Substitutions in an antibody Fv against a GrpB family protein

The starting design was an antibody Fv with no reliably predicted position on its target, a GrpB family protein from Bacillota. All structures and outcomes described here were computed with a structural model and have not been verified by measurement. Residues are numbered sequentially along each chain.

Target sequence: MHTKHIEIENYDPKWLFNFNKIKNILVAKLDGFVLDIEHVGSTAVVGLCAKPILDIDVVIKDYSNFDLIKRKLSKLGYTCEGDLGIPDRFAFCYDESKSKLFRHHLYVCPVFF

Starting design: VH: EVQLQESGPSLVKPSQTLSLTCSVTGDSITRGGFSWIRKFPGNKLEYMGYIGRLGETLYHPSLKSRISITRDTSKNQHYLQLSSVTTEDTATYYCANRGFRYWGEGTLVTVSA VL: DIVLTQSPATLSVTPGDSVSLSCRASQSIGSILHWYQQKSHESPRLLIKYASTLLSGIPSRFSGSGSGTDFTLSINSVETEDFGMYFCQQVYTADPTFGGGTKLEIK

Predicted complex (target, then binder):
Amino acid sequence: MHTKHIEIENYDPKWLFNFNKIKNILVAKLDGFVLDIEHVGSTAVVGLCAKPILDIDVVIKDYSNFDLIKRKLSKLGYTCEGDLGIPDRFAFCYDESKSKLFRHHLYVCPVFF
Amino acid sequence: EVQLQESGPSLVKPSQTLSLTCSVTGDSITRGGFSWIRKFPGNKLEYMGYIGRLGETLYHPSLKSRISITRDTSKNQHYLQLSSVTTEDTATYYCANRGFRYWGEGTLVTVSA
Amino acid sequence: DIVLTQSPATLSVTPGDSVSLSCRASQSIGSILHWYQQKSHESPRLLIKYASTLLSGIPSRFSGSGSGTDFTLSINSVETEDFGMYFCQQVYTADPTFGGGTKLEIK
């Protein structure tokens, strides 16, 4: 049974391409409420073998607009999984069976910590 | 290895605009945005502001009317402009990454008639 | 603004002495406090994050403690390379501030 296992792959330049697609969608939806959207983790390191799952950080000033950010992300199909904490970050999930986006983990975190 | 280097004039006259460049080099750990910090005579450090990779900025409130931080992503450079300077702006100016782990060497700017 | 008050302003010691440097915040900042060293003619060097987490490559003679408003940087058996300025920094808010510094100098 192979459908539930994600294997490590050689670095794929399309990981950067797919990150940029997701970044553009997030920037458009979150315009004015984020300071940065970062590609992190192993898929962000050129030439490094990794599971083909992108890790994406949405960098915010602080949590003052977090409820609005959660609502905007919910319009894209994301649901918040984590608790608010300092310096913690919040993880978001989505229904992978319905998504047209490359597989990724999404996090929201403050700019300093 | 990430390296940061500040450059610009060492002497600026009162009422002029101070303009500095931060040049960033490195192949593996430049993530997120960058900050400008200055150190006054007498060893007082002051956080000035931040720019993210999306171009979004966050400025110290006391400087907000006089500061502009910009970037040129094709040159991998960040720029500080501080308008209407006085002798009180005499300081060593540093750029640093978001996590404050990597700092430039600093550049002394003297504001004098 | 959150004010960080460092004491003493100057600390004169002989190599081999153990020392403690204080940083006090004007309000609770949890453990969201960092420590830097800055030697003459050098840029600041990050030593400790989150009050107590020692960065990779920093000698184990450095340690940090505290939470809330009172924080301490300790150096066990000061070495000649340790002389210089030490700053605390809060990043609890989106407006980071620094303490006034402690000068560690040779007696």

1. Changing heavy arginine 31 to leucine in CDR-H1 was predicted to strengthen binding, and the substitution was kept. The Fv now took up a defined position, but the leucine made no consistent contact with the target, so its own interactions did not explain the gain.

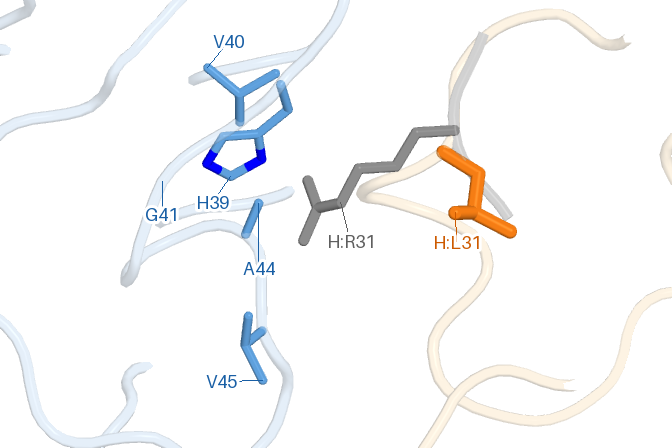
Heavy arginine 31 (gray) to leucine (orange), with target His39, Val40, Ala44 and Val45 (blue). Only one of the repeated predictions is pictured each time, with dashes for its possible hydrogen bonds; the discussion ignores those that don't recur across predictions.

2. Heavy serine 35 to arginine in CDR-H1, with heavy tyrosine 50 to tryptophan in CDR-H2, scored far below the best design so far. The serine had grazed target Phe112, and the tyrosine had rested against target Leu35 and Val111. The variant could not be placed reliably, perhaps because the larger side chains crowded this hydrophobic patch, and it was discarded.

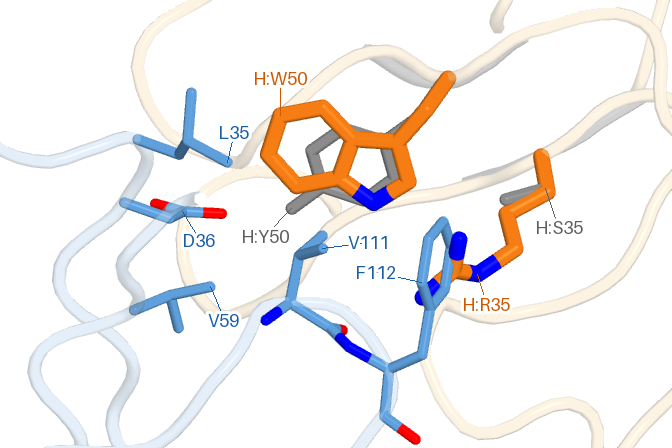
Heavy serine 35 to arginine and tyrosine 50 to tryptophan, overlaid on the earlier pose, with target Leu35, Val111 and Phe112.

3. Light isoleucine 32 to lysine in CDR-L1 was predicted to strengthen binding greatly and was carried forward. The isoleucine had lacked a stable partner, whereas the lysine lay against target Asp88 and formed a salt bridge with it. This charge pairing may have helped settle the interface at this stage. Heavy Leu58 also gained contact with target Val111, although heavy Arg53 and Leu54 lost some packing.

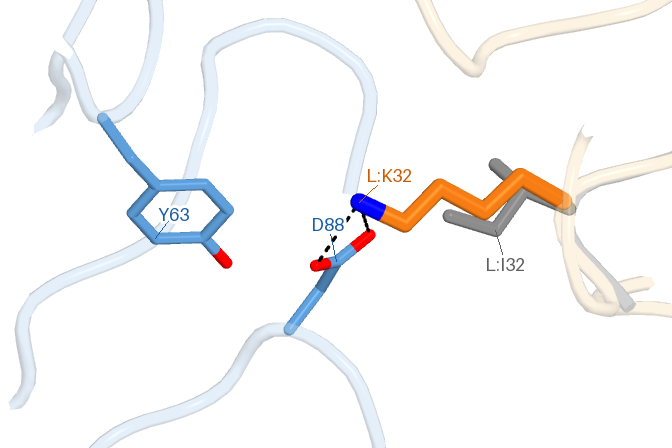
Light isoleucine 32 to lysine, with target Tyr63 and Asp88.

4. Heavy glutamate 56 to glutamine and leucine 58 to asparagine, both in CDR-H2, were together predicted to be very harmful and were dropped. Heavy position 56 still met target Leu35, but position 58 lost target Leu35 and Val111, retaining only Lys61. A polar amide probably covered these nonpolar residues poorly, though neither substitution was tested alone.

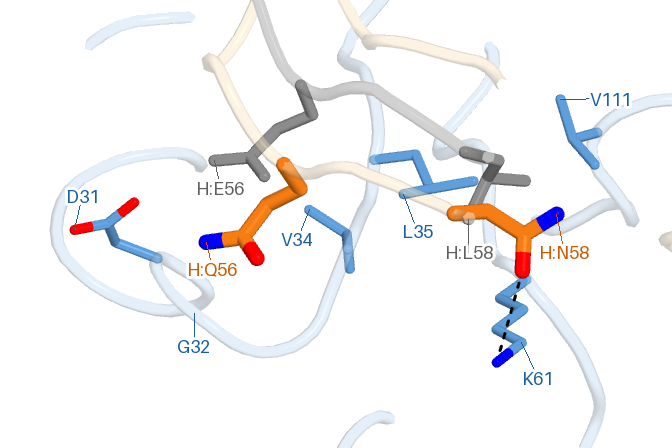
Heavy glutamate 56 to glutamine and leucine 58 to asparagine, with target Leu35, Lys61 and Val111.

5. Heavy tyrosine 50 to valine with heavy glycine 52 to asparagine was far inferior by the score and was not kept. No dependable pose remained. Valine may have been too short to replace the ring against target Leu35 and Val111, or asparagine too large where the glycine had skimmed target Asp36.

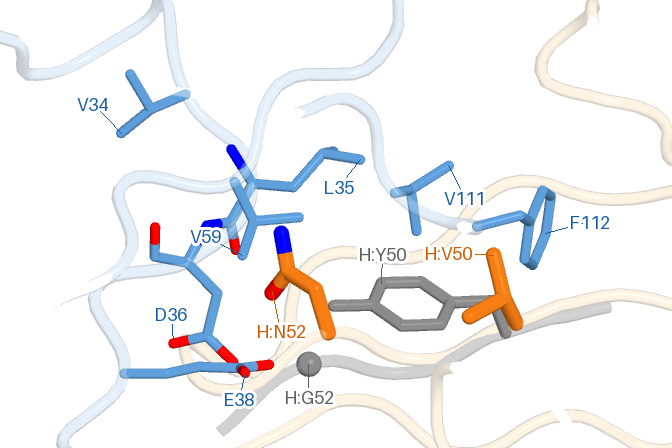
Heavy tyrosine 50 to valine and glycine 52 to asparagine, overlaid on the earlier pose, with target Leu35, Asp36 and Val111.

6. Heavy aspartate 27 to threonine in CDR-H1 and glycine 99 to leucine in CDR-H3 were predicted to weaken binding sharply and were rejected. Heavy position 27 lost a faint contact with target Val45, while position 99 went from brushing target Phe113 to packing against Phe112. Hydrogen bonds from heavy Arg98 to the target Pro110 backbone and from light Tyr50 to target Asp88 disappeared, suggesting that the added bulk displaced its neighbours.

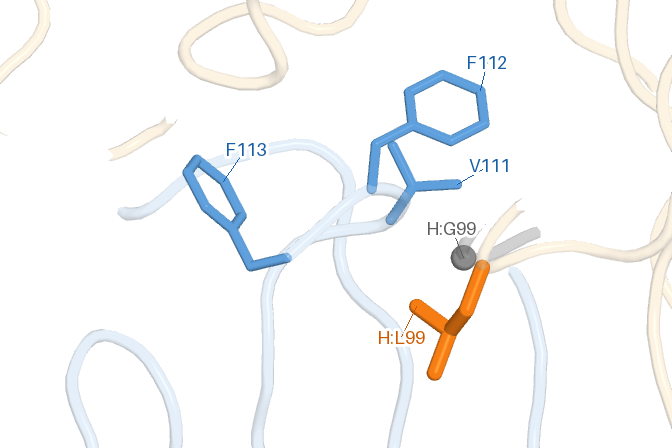
Heavy glycine 99 to leucine, with target Val111, Phe112 and Phe113.

7. Heavy arginine 53 to serine and glutamate 56 to leucine in CDR-H2 scored above the best design so far, and both were retained. The serine preserved a hydrogen bond from its backbone to target Asp36, added one from its side chain, and paired backbone to backbone with target Leu35. Heavy position 56 moved from target Leu35 to Gly32. Heavy Thr30 and Tyr50 gained hydrogen bonds to target Lys23 and Asp36, respectively, while some contacts with target Glu38 were lost. The small serine may have let the loop fit the target strand more closely.

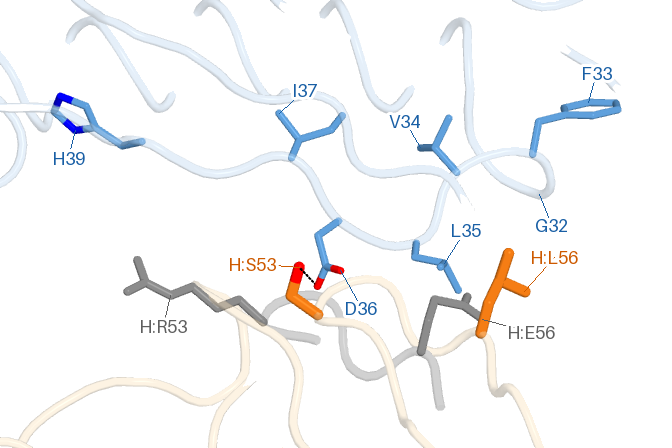
Heavy arginine 53 to serine and glutamate 56 to leucine, with target Gly32, Leu35 and Asp36.

8. Light lysine 32 to methionine was predicted to be harmless but offered no gain, so lysine stayed. The salt bridge to target Asp88 gave way to packing against target Phe113. A flexible nonpolar side chain on an aromatic ring apparently compensated for the lost charge pair.

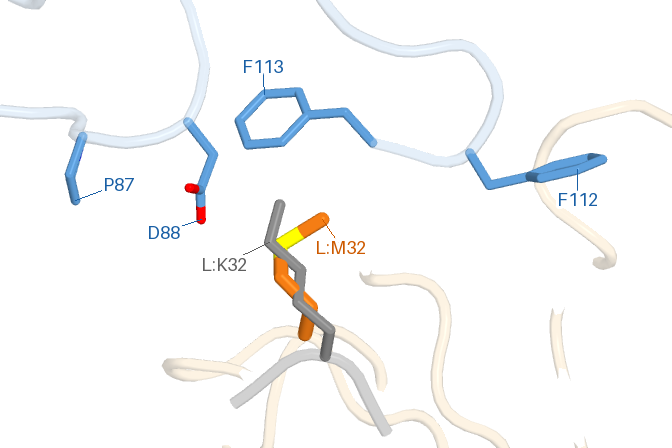
Light lysine 32 to methionine, with target Asp88 and Phe113.

9. Heavy glycine 33 to tyrosine in CDR-H1 was predicted to weaken binding severely and was discarded. The glycine backbone had hydrogen-bonded to target Asp36, whereas the tyrosine only grazed target Asp36 and Glu38. The hydrogen bonds that heavy Thr30 and Tyr50 gained in round 7 also vanished. There was probably no room for a ring so close to the strand.

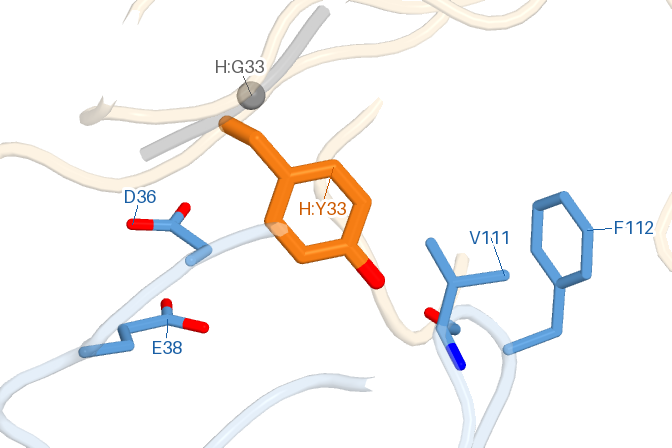
Heavy glycine 33 to tyrosine, with target Asp36 and Glu38.

10. Heavy leucine 31 to phenylalanine with heavy serine 53 to lysine scored far below the best design so far and was dropped. The leucine had brushed target Glu38, and the phenylalanine found no lasting partner. The lysine lay against target Asp36 but lost the serine's side-chain hydrogen bond to it and the backbone pairing with target Leu35. Opposite charge alone seemed a poor replacement for these bonds.

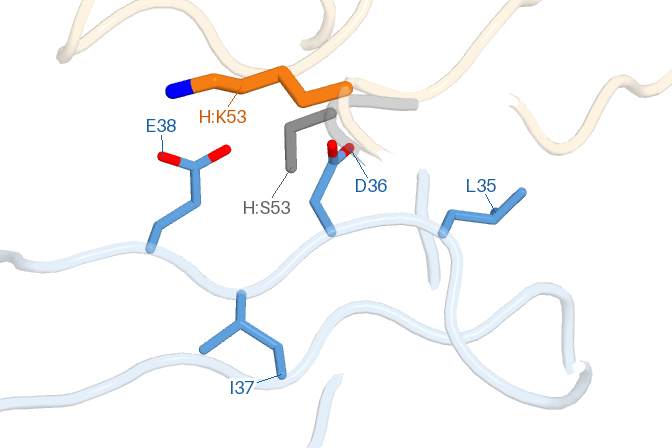
Heavy serine 53 to lysine, with target Leu35, Asp36 and Ile37.

11. Heavy tyrosine 50 to tryptophan and leucine 58 to phenylalanine were jointly predicted to be harmful and were not adopted. The tryptophan still covered target Leu35 and Val111 but lost the tyrosine's hydrogen bond to target Asp36 and its contact with Phe112. Heavy position 58 left target Leu35 and Lys61 for Phe112. Backbone hydrogen bonds at heavy Thr30, Gly33 and Ser53 were lost, suggesting that the larger rings shifted both loops.

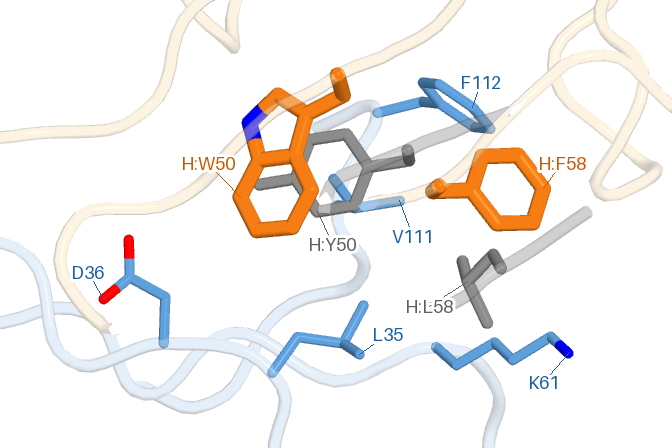
Heavy tyrosine 50 to tryptophan and leucine 58 to phenylalanine, with target Leu35, Asp36, Lys61 and Phe112.

12. Heavy serine 53 to aspartate with heavy leucine 56 to phenylalanine was inferior by the score and was set aside. The aspartate formed a salt bridge with target Lys23 but sat near the like-charged target Asp36 and lost the backbone pairing with Leu35. These costs may have outweighed the phenylalanine's broader packing, which extended from target Gly32 to Val34 and Leu35.

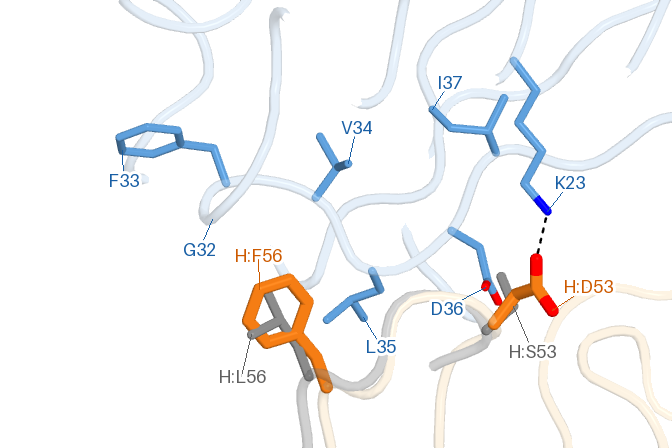
Heavy serine 53 to aspartate and leucine 56 to phenylalanine, with target Lys23, Val34, Leu35 and Asp36.

13. Heavy glycine 32 to arginine in CDR-H1, with heavy serine 53 to asparagine, scored about level with the best design so far, which stood. Where the glycine had made only glancing contacts, the arginine formed a salt bridge with target Glu38 and a hydrogen bond to the target His39 backbone. Heavy position 53 kept its backbone bonds, while its side-chain bond moved from target Asp36 to the Ile37 backbone. The contacts did not explain the lack of gain.

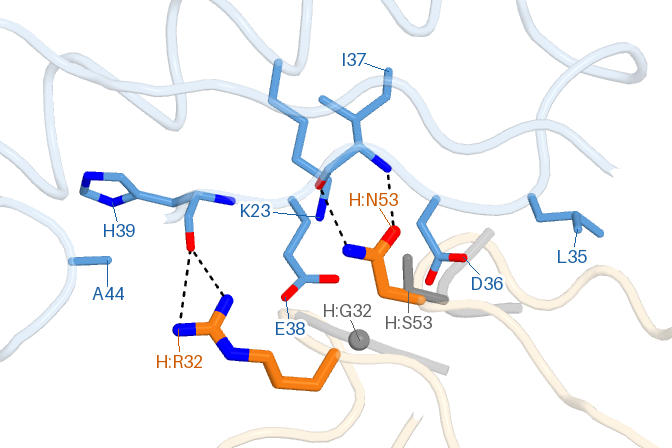
Heavy glycine 32 to arginine and serine 53 to asparagine, with target Asp36, Ile37, Glu38 and His39.

14. Heavy glycine 32 to histidine and glycine 52 to serine were predicted to be helpful and were carried forward. Both glycines had scarcely reached the target. The histidine rested on target Glu38 and hydrogen-bonded to the His39 backbone, while the serine met target Asp36 and bonded to the Leu35 backbone. Heavy Leu31 gained packing against target Leu16, though heavy Tyr50 lost its bond to target Asp36. The pair probably filled gaps with groups suited to the strand's exposed backbone.

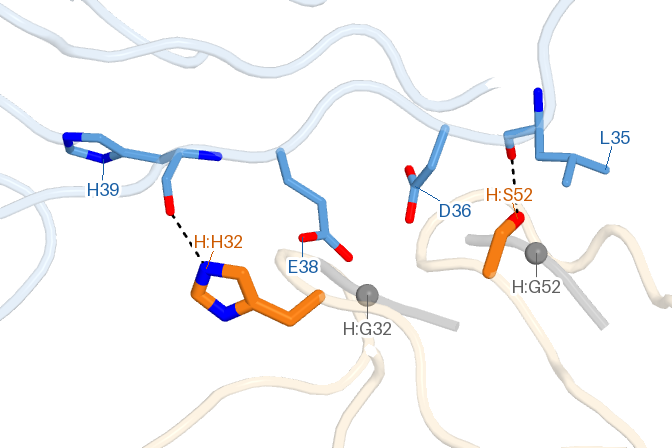
Heavy glycine 32 to histidine and glycine 52 to serine, with target Leu35, Asp36, Glu38 and His39.

15. Light lysine 32 to isoleucine, with light valine 91 to threonine in CDR-L3, was predicted to be neutral and was not kept. The threonine lay against target Phe112 as the valine had, while the isoleucine gave up the salt bridge to target Asp88. That bridge seemed less important than in round 3, perhaps because the heavy chain now fitted better or the threonine compensated.

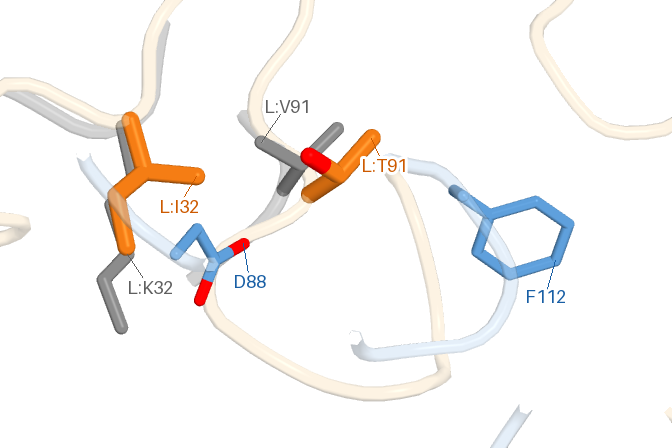
Light lysine 32 to isoleucine and valine 91 to threonine, with target Asp88 and Phe112.

16. Heavy tyrosine 50 to serine, with heavy arginine 98 to glutamine in CDR-H3, was predicted to weaken binding greatly and was rejected. The arginine had formed salt bridges with target Glu38 and Asp57 and lain across target Val59 and Val111; the neutral glutamine met only target Phe112. The serine lost the tyrosine's packing against target Leu35 and Val111, and the Fv shifted. Loss of the charge, the ring or both could have been responsible.

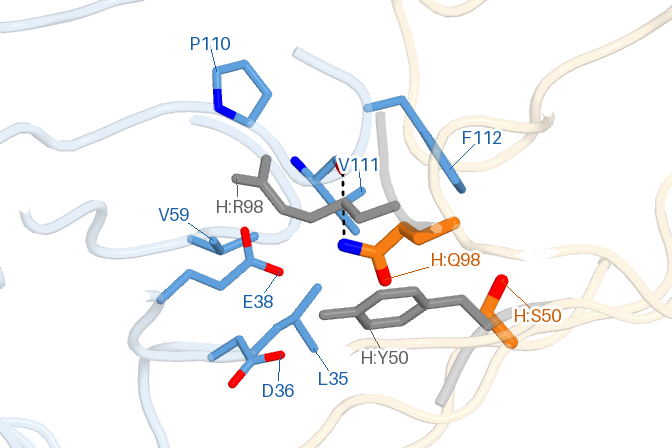
Heavy tyrosine 50 to serine and arginine 98 to glutamine, with target Leu35, Glu38, Val59 and Val111.

The best design overall came from round 14. It scored far above the start and had a confidently predicted interface, carrying heavy Leu31, His32, Ser52, Ser53 and Leu56, and light Lys32.

Final design: VH: EVQLQESGPSLVKPSQTLSLTCSVTGDSITLHGFSWIRKFPGNKLEYMGYISSLGLTLYHPSLKSRISITRDTSKNQHYLQLSSVTTEDTATYYCANRGFRYWGEGTLVTVSA VL: DIVLTQSPATLSVTPGDSVSLSCRASQSIGSKLHWYQQKSHESPRLLIKYASTLLSGIPSRFSGSGSGTDFTLSINSVETEDFGMYFCQQVYTADPTFGGGTKLEIK

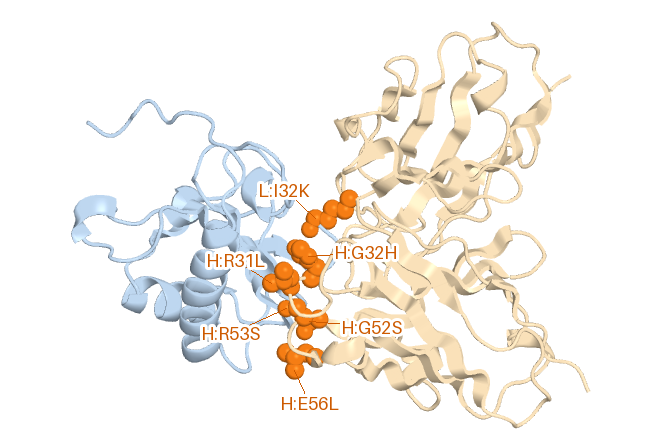
The final complex, with the target pale blue, the binder pale orange and the substituted side chains as orange spheres.

The predictions favored a binder that followed the target strand from Leu35 to His39 with hydrogen bonds, using glycine at heavy 33, small uncharged polar residues at heavy 52 and 53, and histidine at heavy 32. In the favored interface, heavy Arg98 supplied positive charge to target Glu38 and Asp57, heavy Tyr50 covered target Leu35 and Val111, and leucines at heavy 31, 54, 56 and 58 added nonpolar packing. Heavy Tyr47 and Phe100 joined light Val91 and Pro96 around target Phe112. Light Tyr50 and Lys32 engaged target Asp88, although methionine served about as well as the lysine.

The predictions disfavored a bulky ring at heavy 33. With less certainty, because the substitutions came in pairs, they also disfavored replacing heavy Tyr50, Leu58 or Arg98, enlarging heavy Ser35 or Gly99, and placing either charge at heavy 53.